A single leucine anchors this site on putative salivary odorant binding protein 1 of Culex quinquefasciatus: side chains from every helix of the starting minibinder, a 63-residue helical protein, converge on it.

Target sequence: MKFLAATLLIFTVSSQIFDASGADQKPYDKQHWERTNQLCSRLLRTPQEARDLISQKKFDDDANEAMHCVIRCTGIVSGTYDGERGTVMEMMEVQAQGKTGFAEYRSAAEDCYGGFGPEDYGDDWCKKSYLYFKCDWKAWVQHVKKVE

Starting binder: SKEREKKLRELLEEIIRDFREFLDEVEANGGDNDDDDIEEFIRHILKKLKDRGFSLDDLRKLI

Predicted complex (target, then binder):
């Protein structure tokens, strides 16, 4: 009890601090996403071709490792992705503030995640992030709408 | 090694905080940042990696 309780408290506090930091933030606007992508692309020395795919929202090149790594970097920096958990739904819900369709988005995205597994990405962590993002992008575009 | 991997993960958490702080600063300035500010930030991150014995390739595998 005593040791396990202390261990769980430390883990819970770390999760709450990370989640609370994300939950206190307002939704990323277009400019914030663009800047995060720019910083990630500059840090990773991303080729222009891959940067162009991202800016054009062409997320169907399953072989473009450089694009996948920018997607991963952006997801981790924004708090919407975690390497062990995958998509961080608490942070996606923050992104949906003032919009409708989050429940439908979440359901569709979680069903989509079931369509891939470790055999699809192996040790390619950038590709793992990209596969989660493809699901998220498709589900978001389909279901998340501005309040009229 | 396990010690090296732990150091890289701790550095990664620090780098993520630096990213978020820089982005918060940009928003506080009304989004008015130029290429010089971005380059200075990128140099700061690369210096942190180098000072602790890590390469950009090490970062690419974990970030």
């Amino acid at each position: 009890m005593k040791f396990l309780a202390a261990t769980l408290l430390i883990f819970t506090v770390s999760s709450q601090i990370f989640d609370a930091s994300g939950a206190d933030q307002k939704p990323y606007d277009k400019q914030h996403w663009e800047r995060t992508n720019q910083l990630c692309s500059r840090l990773l020395r991303t080729p222009q071709e891959a940067r162009d795919l991202i800016s054009q929202k062409k997320f169907d090149d399953d072989a473009n490792e450089a694009m996948h790594c920018v997607i991963r970097c952006t997801g981790i920096v924004s708090g919407t992705y975690d390497g062990e958990r995958g998509t961080v739904m608490e942070m996606m819900e923050v992104q949906a503030q003032g919009k409708t369709g989050f429940a439908e988005y979440r359901s569709a995205a979680e069903d989509c995640y079931g369509g891939f597994g470790p055999e699809d990405y192996g040790d390619d962590w950038c590709k793992k992030s990209y596969l989660y993002f493809k699901c998220d992008w498709k589900a978001w575009v389909q279901h998340v709408k501005k309040v009229e | 090694s396990k010690e090296r991997e732990k150091k890289l993960r701790e550095l990664l958490e620090e780098i993520i905080r630096d990213f978020r702080e820089f982005l918060d600063e940009v928003e506080a300035n009304g989004g008015d940042n130029d290429d010089d500010d971005i380059e200075e930030f990128i140099r700061h991150i690369l210096k942190k990696l180098k000072d602790r014995g890590f390469s950009l390739d090490d970062l690419r595998k974990l970030i």

That leucine is the target's Leu43. With Leu39, Ile76 and Val77 it forms a nonpolar surface bordered by Arg35, Arg42 and Arg72. All structures and outcomes here come from computational prediction, and none is measured. Each variant is compared with the parent sequence, the best design at that point.

## Variant 1: E27R/R60M

The binder's Glu27 forms a salt bridge with target Lys26 and rests against His32, while its Arg60 touches target Leu44 and hydrogen-bonds to that residue's backbone. The variant ranks far lower. No reliable binding geometry emerges, so we can only infer that the charge reversal, the removal of a hydrogen-bond donor, or both are costly.

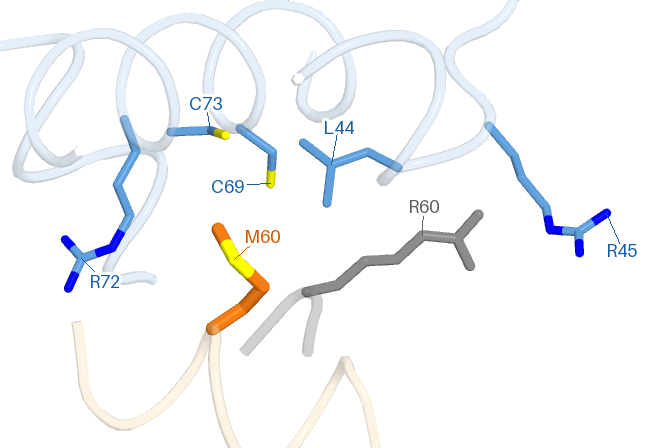
R60M near target Leu44, Cys69 and Arg72, with the old side chain gray, the new one orange and target residues blue. Dashes in these pictures mark polar contacts in a single prediction; a bond that most other predictions lack is treated as absent in the text.

## Variant 2: L23R/D32E

Binder Leu23 lies against target Arg35 and Leu39; Asp32, in a binder loop, has no lasting contact. This pair underperforms badly in silico, and the binder cannot be placed with confidence. Plausibly, arginine at 23 forces charge into a nonpolar contact beside another arginine.

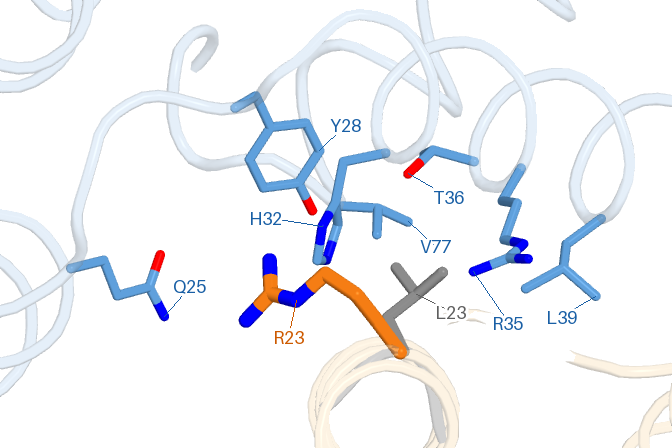
L23R, laid onto the earlier pose, near target Arg35, Thr36 and Leu39.

## Variant 3: I16V/I45M

The binder's Ile16 and Ile45 touch target Ile76 and Leu43, respectively. The modelled interaction is essentially unchanged, and the parent sequence stays. Val16 still reaches Ile76, while Met45 only grazes Leu43, suggesting some tolerance for other nonpolar shapes.

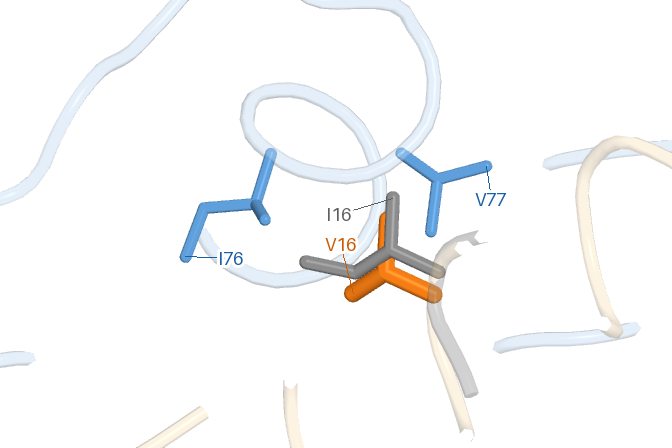
I16V beside target Ile76 and Val77.

## Variant 4: R20S/I63V

Binder Arg20 hydrogen-bonds to the backbone of target Ile76 and Val77. The binder's Ile63 touches target Cys73 and bonds through its own backbone to Arg72. The variant is expected to be a much weaker binder. Ser20 makes no steady contact, and Val63 keeps only the backbone bond. Both side chains are probably too short to reach their former partners.

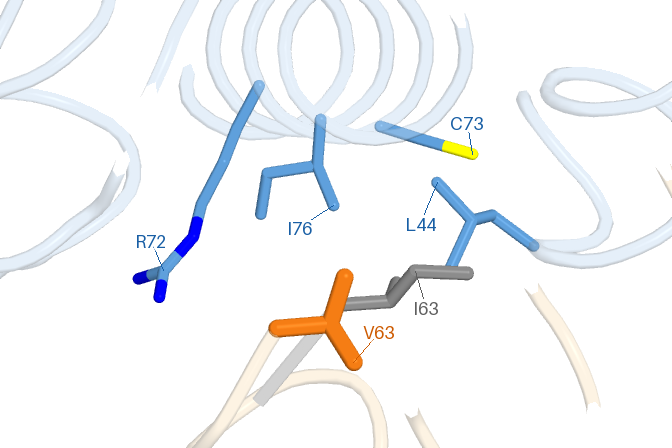
I63V among target Leu44, Arg72, Cys73 and Ile76.

## Variant 5: I16V/I63Y

Here the binder's Ile16 again starts on target Ile76, and its Ile63 on Cys73 and Arg72. The variant ranks higher and becomes the parent sequence. Val16 only brushes the target, but Tyr63 keeps the Arg72 bond and reaches target Gly83 and Glu84. The backbones of binder Leu59 and Lys61 gain hydrogen bonds to target Arg72 and Trp125, respectively. A better-seated C-terminus may explain the gain, although neither mutation is tested alone.

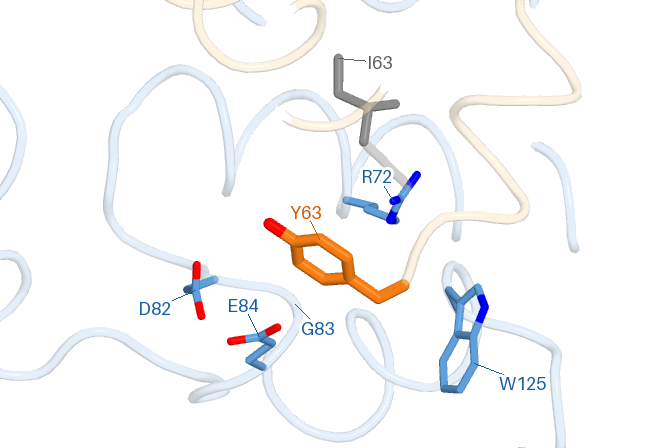
I63Y, with the old binder laid onto the new pose, near target Arg72, Gly83 and Glu84.

## Variant 6: F22L/L56S

Binder Phe22 covers target Leu39, and binder Leu56 meets Leu43. The modelled interaction gets much weaker. Leu22 still touches Leu39, but Ser56 hardly reaches the target, and binder Leu23 loses target Thr36 and Leu39. Thinner coverage of the central leucines is a likely cause.

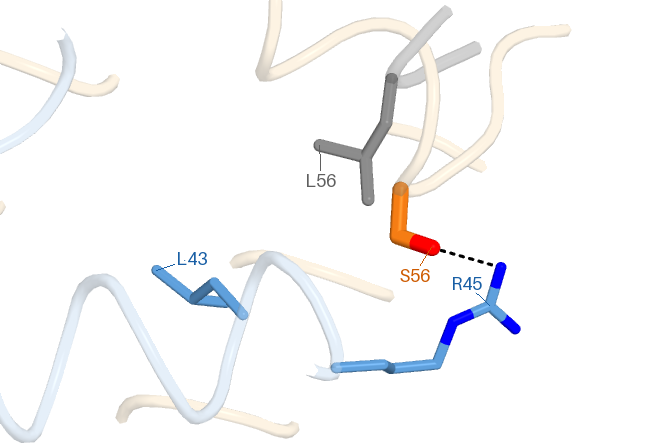
L56S beside target Leu43 and Arg45.

## Variant 7: I45M/K61V

The binder's Ile45 sits on target Leu43, and its Lys61 backbone bonds to target Trp125. The result ranks far below the parent sequence. Val61 preserves that bond, Met45 skims Leu43, and binder Arg60 loses target Cys126. Because I45M is tolerated in variant 3, suspicion falls on valine, a poor helix former, though the two backgrounds differ.

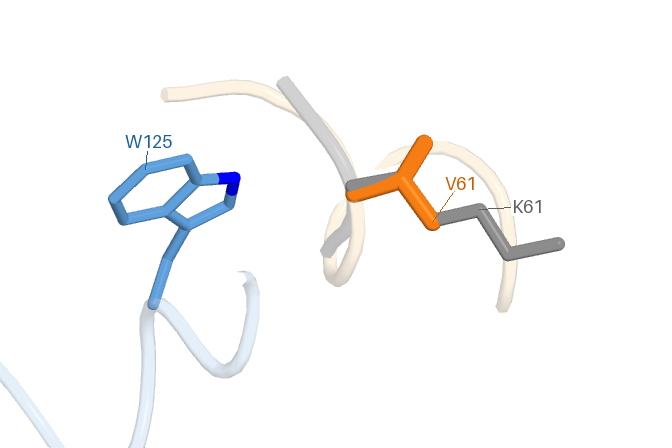
K61V next to target Trp125.

## Variant 8: V16L/N33E

Binder Val16 lightly touches target Ile76 and Val77, and binder Asn33 hydrogen-bonds to Gln38. In silico, the variant underperforms by a wide margin. Leu16 makes fuller contact and Glu33 pairs with target Arg35, yet binder Arg20 loses its bond to Ile76, and binder Leu23 loses Arg35 and Thr36. The new contacts may displace more valuable ones.

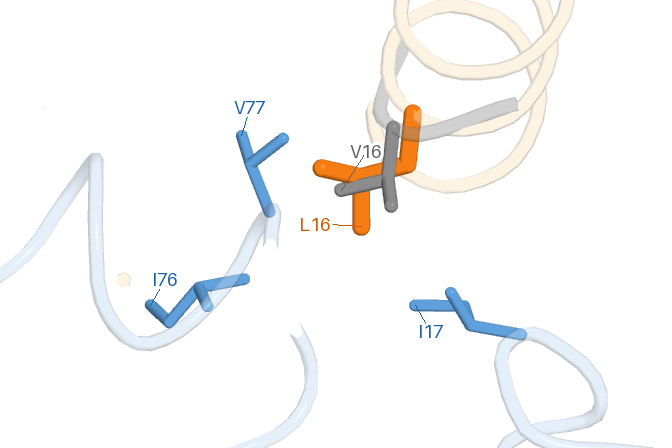
V16L near target Ile17, Ile76 and Val77.

## Variant 9: F22D/K61S

These mutations replace the binder's Phe22, on target Leu39, and its Lys61, whose backbone bonds to Trp125. A far weaker binder is expected, and no dependable pose is found. A carboxylate against leucine is the likeliest problem, since it would shed water without gaining a polar partner, but Ser61 may contribute.

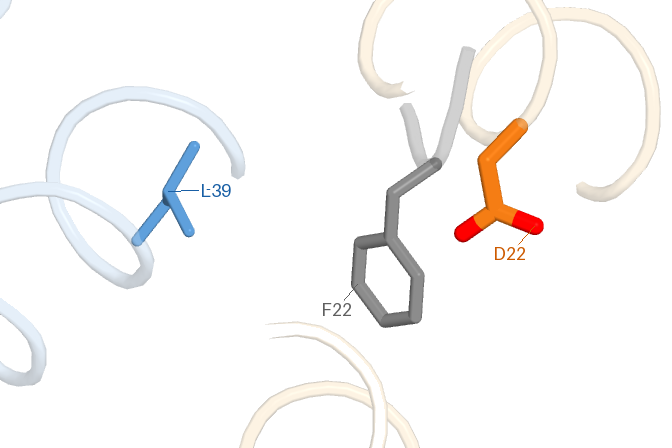
F22D beside target Leu39.

## Variant 10: L23F/Y63W

Binder Leu23 contacts target Arg35, Thr36 and Leu39, while binder Tyr63 meets Arg72, Gly83 and Glu84. The bulkier pair ranks much lower. Phe23 keeps the same neighbors, but Trp63 moves onto target Leu43, Cys73, Ile76 and Val77, and the pose shifts. Hydrogen bonds from binder Arg20 to Ile76 and binder Leu59 to Arg72 disappear, suggesting that the added bulk disturbs the fit.

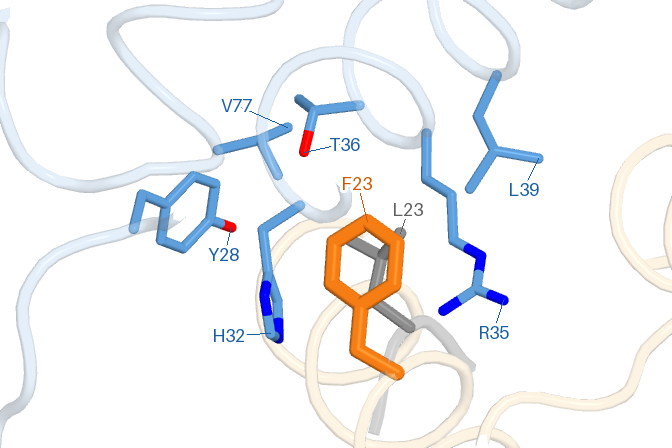
L23F among target Arg35, Thr36, Leu39 and Val77.

## Variant 11: F19M/D35E

The binder's Phe19 nestles among target Leu39, Leu43 and Val77, and its Asp35 forms a salt bridge with Arg42. This variant outperforms the parent sequence in silico, and both mutations carry forward. Met19 retains those neighbors and adds target Cys40, while Glu35 keeps the salt bridge. Flexible methionine may fit this surface better than a rigid ring, though glutamate's longer reach could also matter.

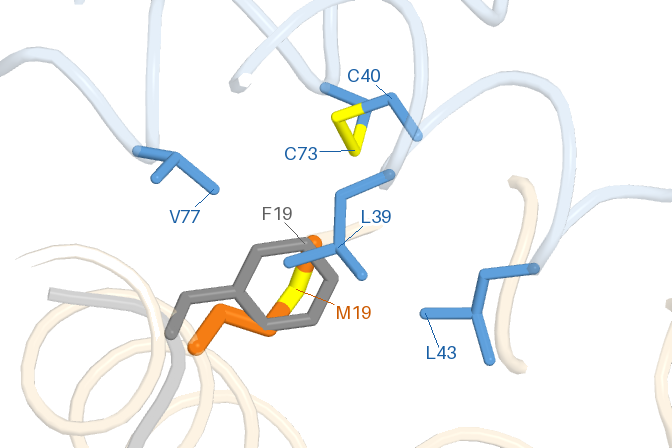
F19M among target Leu39, Cys40, Leu43 and Val77.

## Variant 12: G31S/Y63I

Binder Gly31 grazes target Arg35, and in this parent sequence Tyr63 holds only its backbone bond to target Arg72. The ranking hardly moves, so neither mutation is kept. Ser31 remains peripheral, while Ile63 keeps the bond and regains target Cys73. Tyrosine therefore seems dispensable in this background.

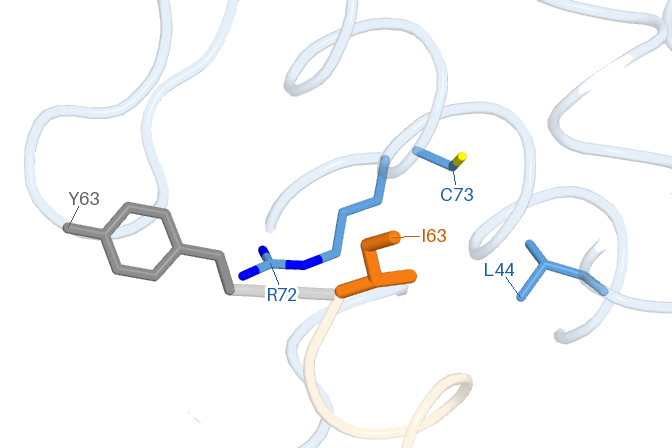
Y63I, with the old binder laid onto the new pose, near target Leu44, Arg72 and Cys73.

## Variant 13: L59I/R60Y

The binder's Leu59 touches target Leu43 and Leu44, and its Arg60 bonds to the Leu44 backbone. Predicted binding stays about level, and the parent sequence is retained. Ile59 barely reaches Leu44, while Tyr60 lies against Leu44 and target Cys69. The ring's packing may offset the lost contacts.

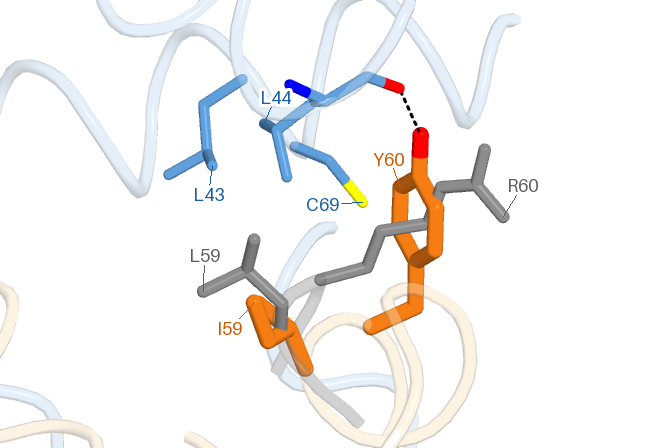
L59I/R60Y near target Leu43, Leu44 and Cys69.

## Variant 14: R20H/L23D

Binder Arg20 bonds to the backbone of target Ile76 and Val77, and binder Leu23 rests on Arg35, Thr36 and Leu39. The modelled interaction gets far weaker. His20 bonds only to Val77, Asp23 engages target His32 and Arg35, and binder Met19 loses Cys40 and Leu43. The new polar contacts apparently cannot repay the lost packing and backbone bond.

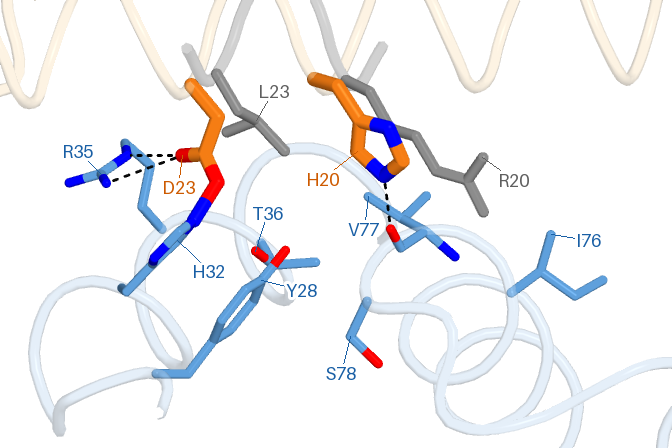
R20H/L23D near target His32, Arg35, Ile76 and Val77.

## Variant 15: R9Q/E27K

The binder's Arg9 pairs with target Glu84, and its Glu27 pairs with Arg35 and hydrogen-bonds to His32. The variant ranks far lower. Gln9 loses steady contact, while Lys27 stays against His32 and finds target Asp29. That new salt bridge seems a poor exchange for the original pairings.

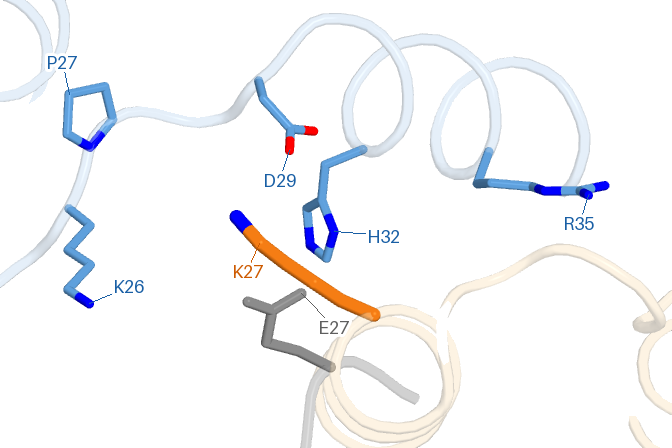
E27K near target Lys26, Asp29, His32 and Arg35.

## Variant 16: G31Q/K61Q

Binder Gly31 just reaches target Arg35, and binder Lys61 now only brushes Arg72 and Trp125. The variant performs about equally in silico and is not carried forward. The Gln31 backbone bonds to Arg35 and Gln61 grazes Arg72, but binder Glu39 loses its salt bridge to target Arg42. These changes may simply cancel.

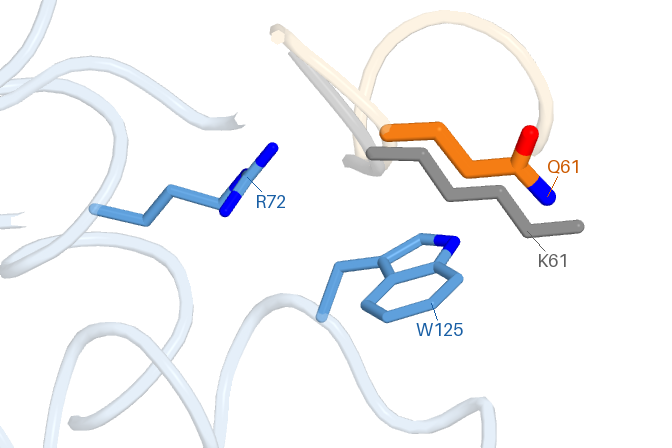
K61Q beside target Arg72 and Trp125.

## Variant 17: N33D/D34F

Neither Asn33 nor Asp34, both in a binder loop, has a steady target contact in the parent sequence. The variant is expected to be a stronger binder and becomes the new parent sequence. Asp33 remains unengaged, but Phe34 settles against target Arg35 and Gln38, and binder Ile38 regains Leu39 and Arg42. An aromatic ring can lie along the carbon portions of long polar side chains, which may explain the gain, although Asp33 could help shape the loop.

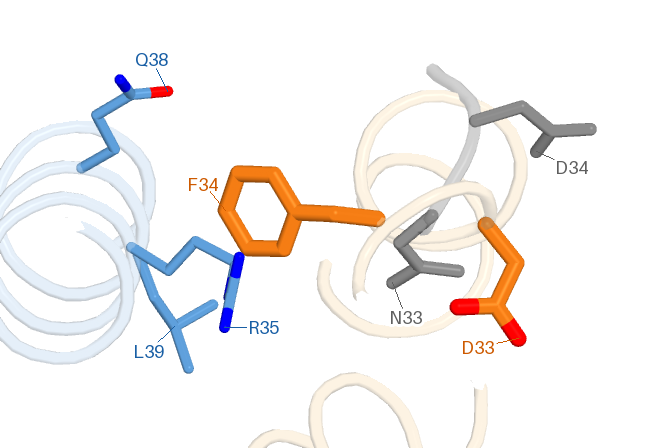
N33D/D34F, with the old binder laid onto the new pose, near target Arg35, Gln38 and Leu39.

## Variant 18: R20L/V26Y

The binder's Arg20 hydrogen-bonds to the backbone of target Ile76 and Val77, and its Val26 touches Arg35. The variant underperforms heavily in silico. Leu20 still touches Val77 but cannot make those side-chain hydrogen bonds, Tyr26 scarcely meets Arg35, and binder Val16 loses Ile76. The missing bonds are a plausible cause, consistent with the serine and histidine variants at position 20.

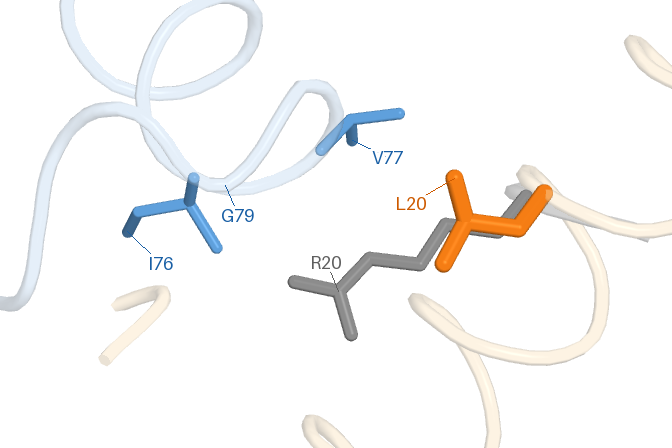
R20L near target Ile76, Val77 and Gly79.

## What the target wants

The best design is variant 17, which carries I16V/F19M/N33D/D34F/D35E/I63Y. It ranks far above the starting binder, and its interface is predicted with confidence.

Final binder: SKEREKKLRELLEEIVRDMREFLDEVEANGGDDFEDDIEEFIRHILKKLKDRGFSLDDLRKLY

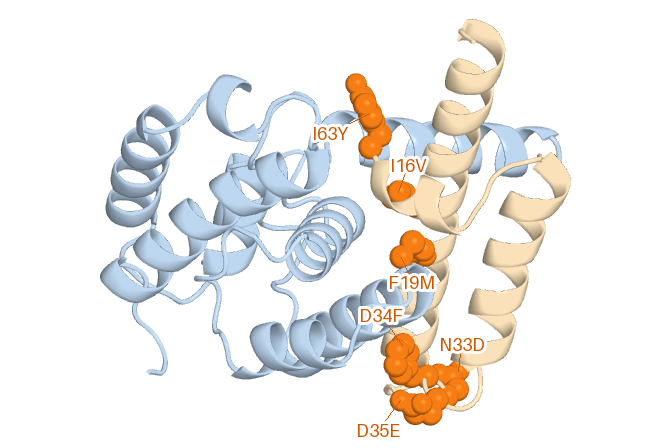
The final complex, with the target pale blue, the binder pale orange and side chains that differ from the start as orange spheres.

The predictions favor a continuous nonpolar cover over target Leu39 and Leu43, supplied by binder Met19, Phe22, Leu23, Ile38, Phe41, Ile42, Ile45 and Leu59. They favor a flexible hydrophobic side chain at 19, an aromatic at 22 and leucine at 23, with valine or isoleucine at 16 facing target Ile76.

Around that core, they favor arginine at binder position 20 to bond with the backbone of target Ile76 and Val77, arginine at 9 opposite Glu84, and glutamate at 27 near His32. An aromatic at binder position 34 appears to suit target Arg35 and Gln38. The binder's C-terminus holds target Arg72 through its backbone and accepts either tyrosine or isoleucine at 63.

Because the mutations come in pairs, these single-position preferences remain inferences. With that caution, the predictions argue against charge at binder positions 22 and 23, replacing Arg20, a positive charge at 27, shrinking 22 and 56 together, and enlarging 23 and 63 together. They favor added contacts that leave both the nonpolar core and the hydrogen bonds of Arg20 in place.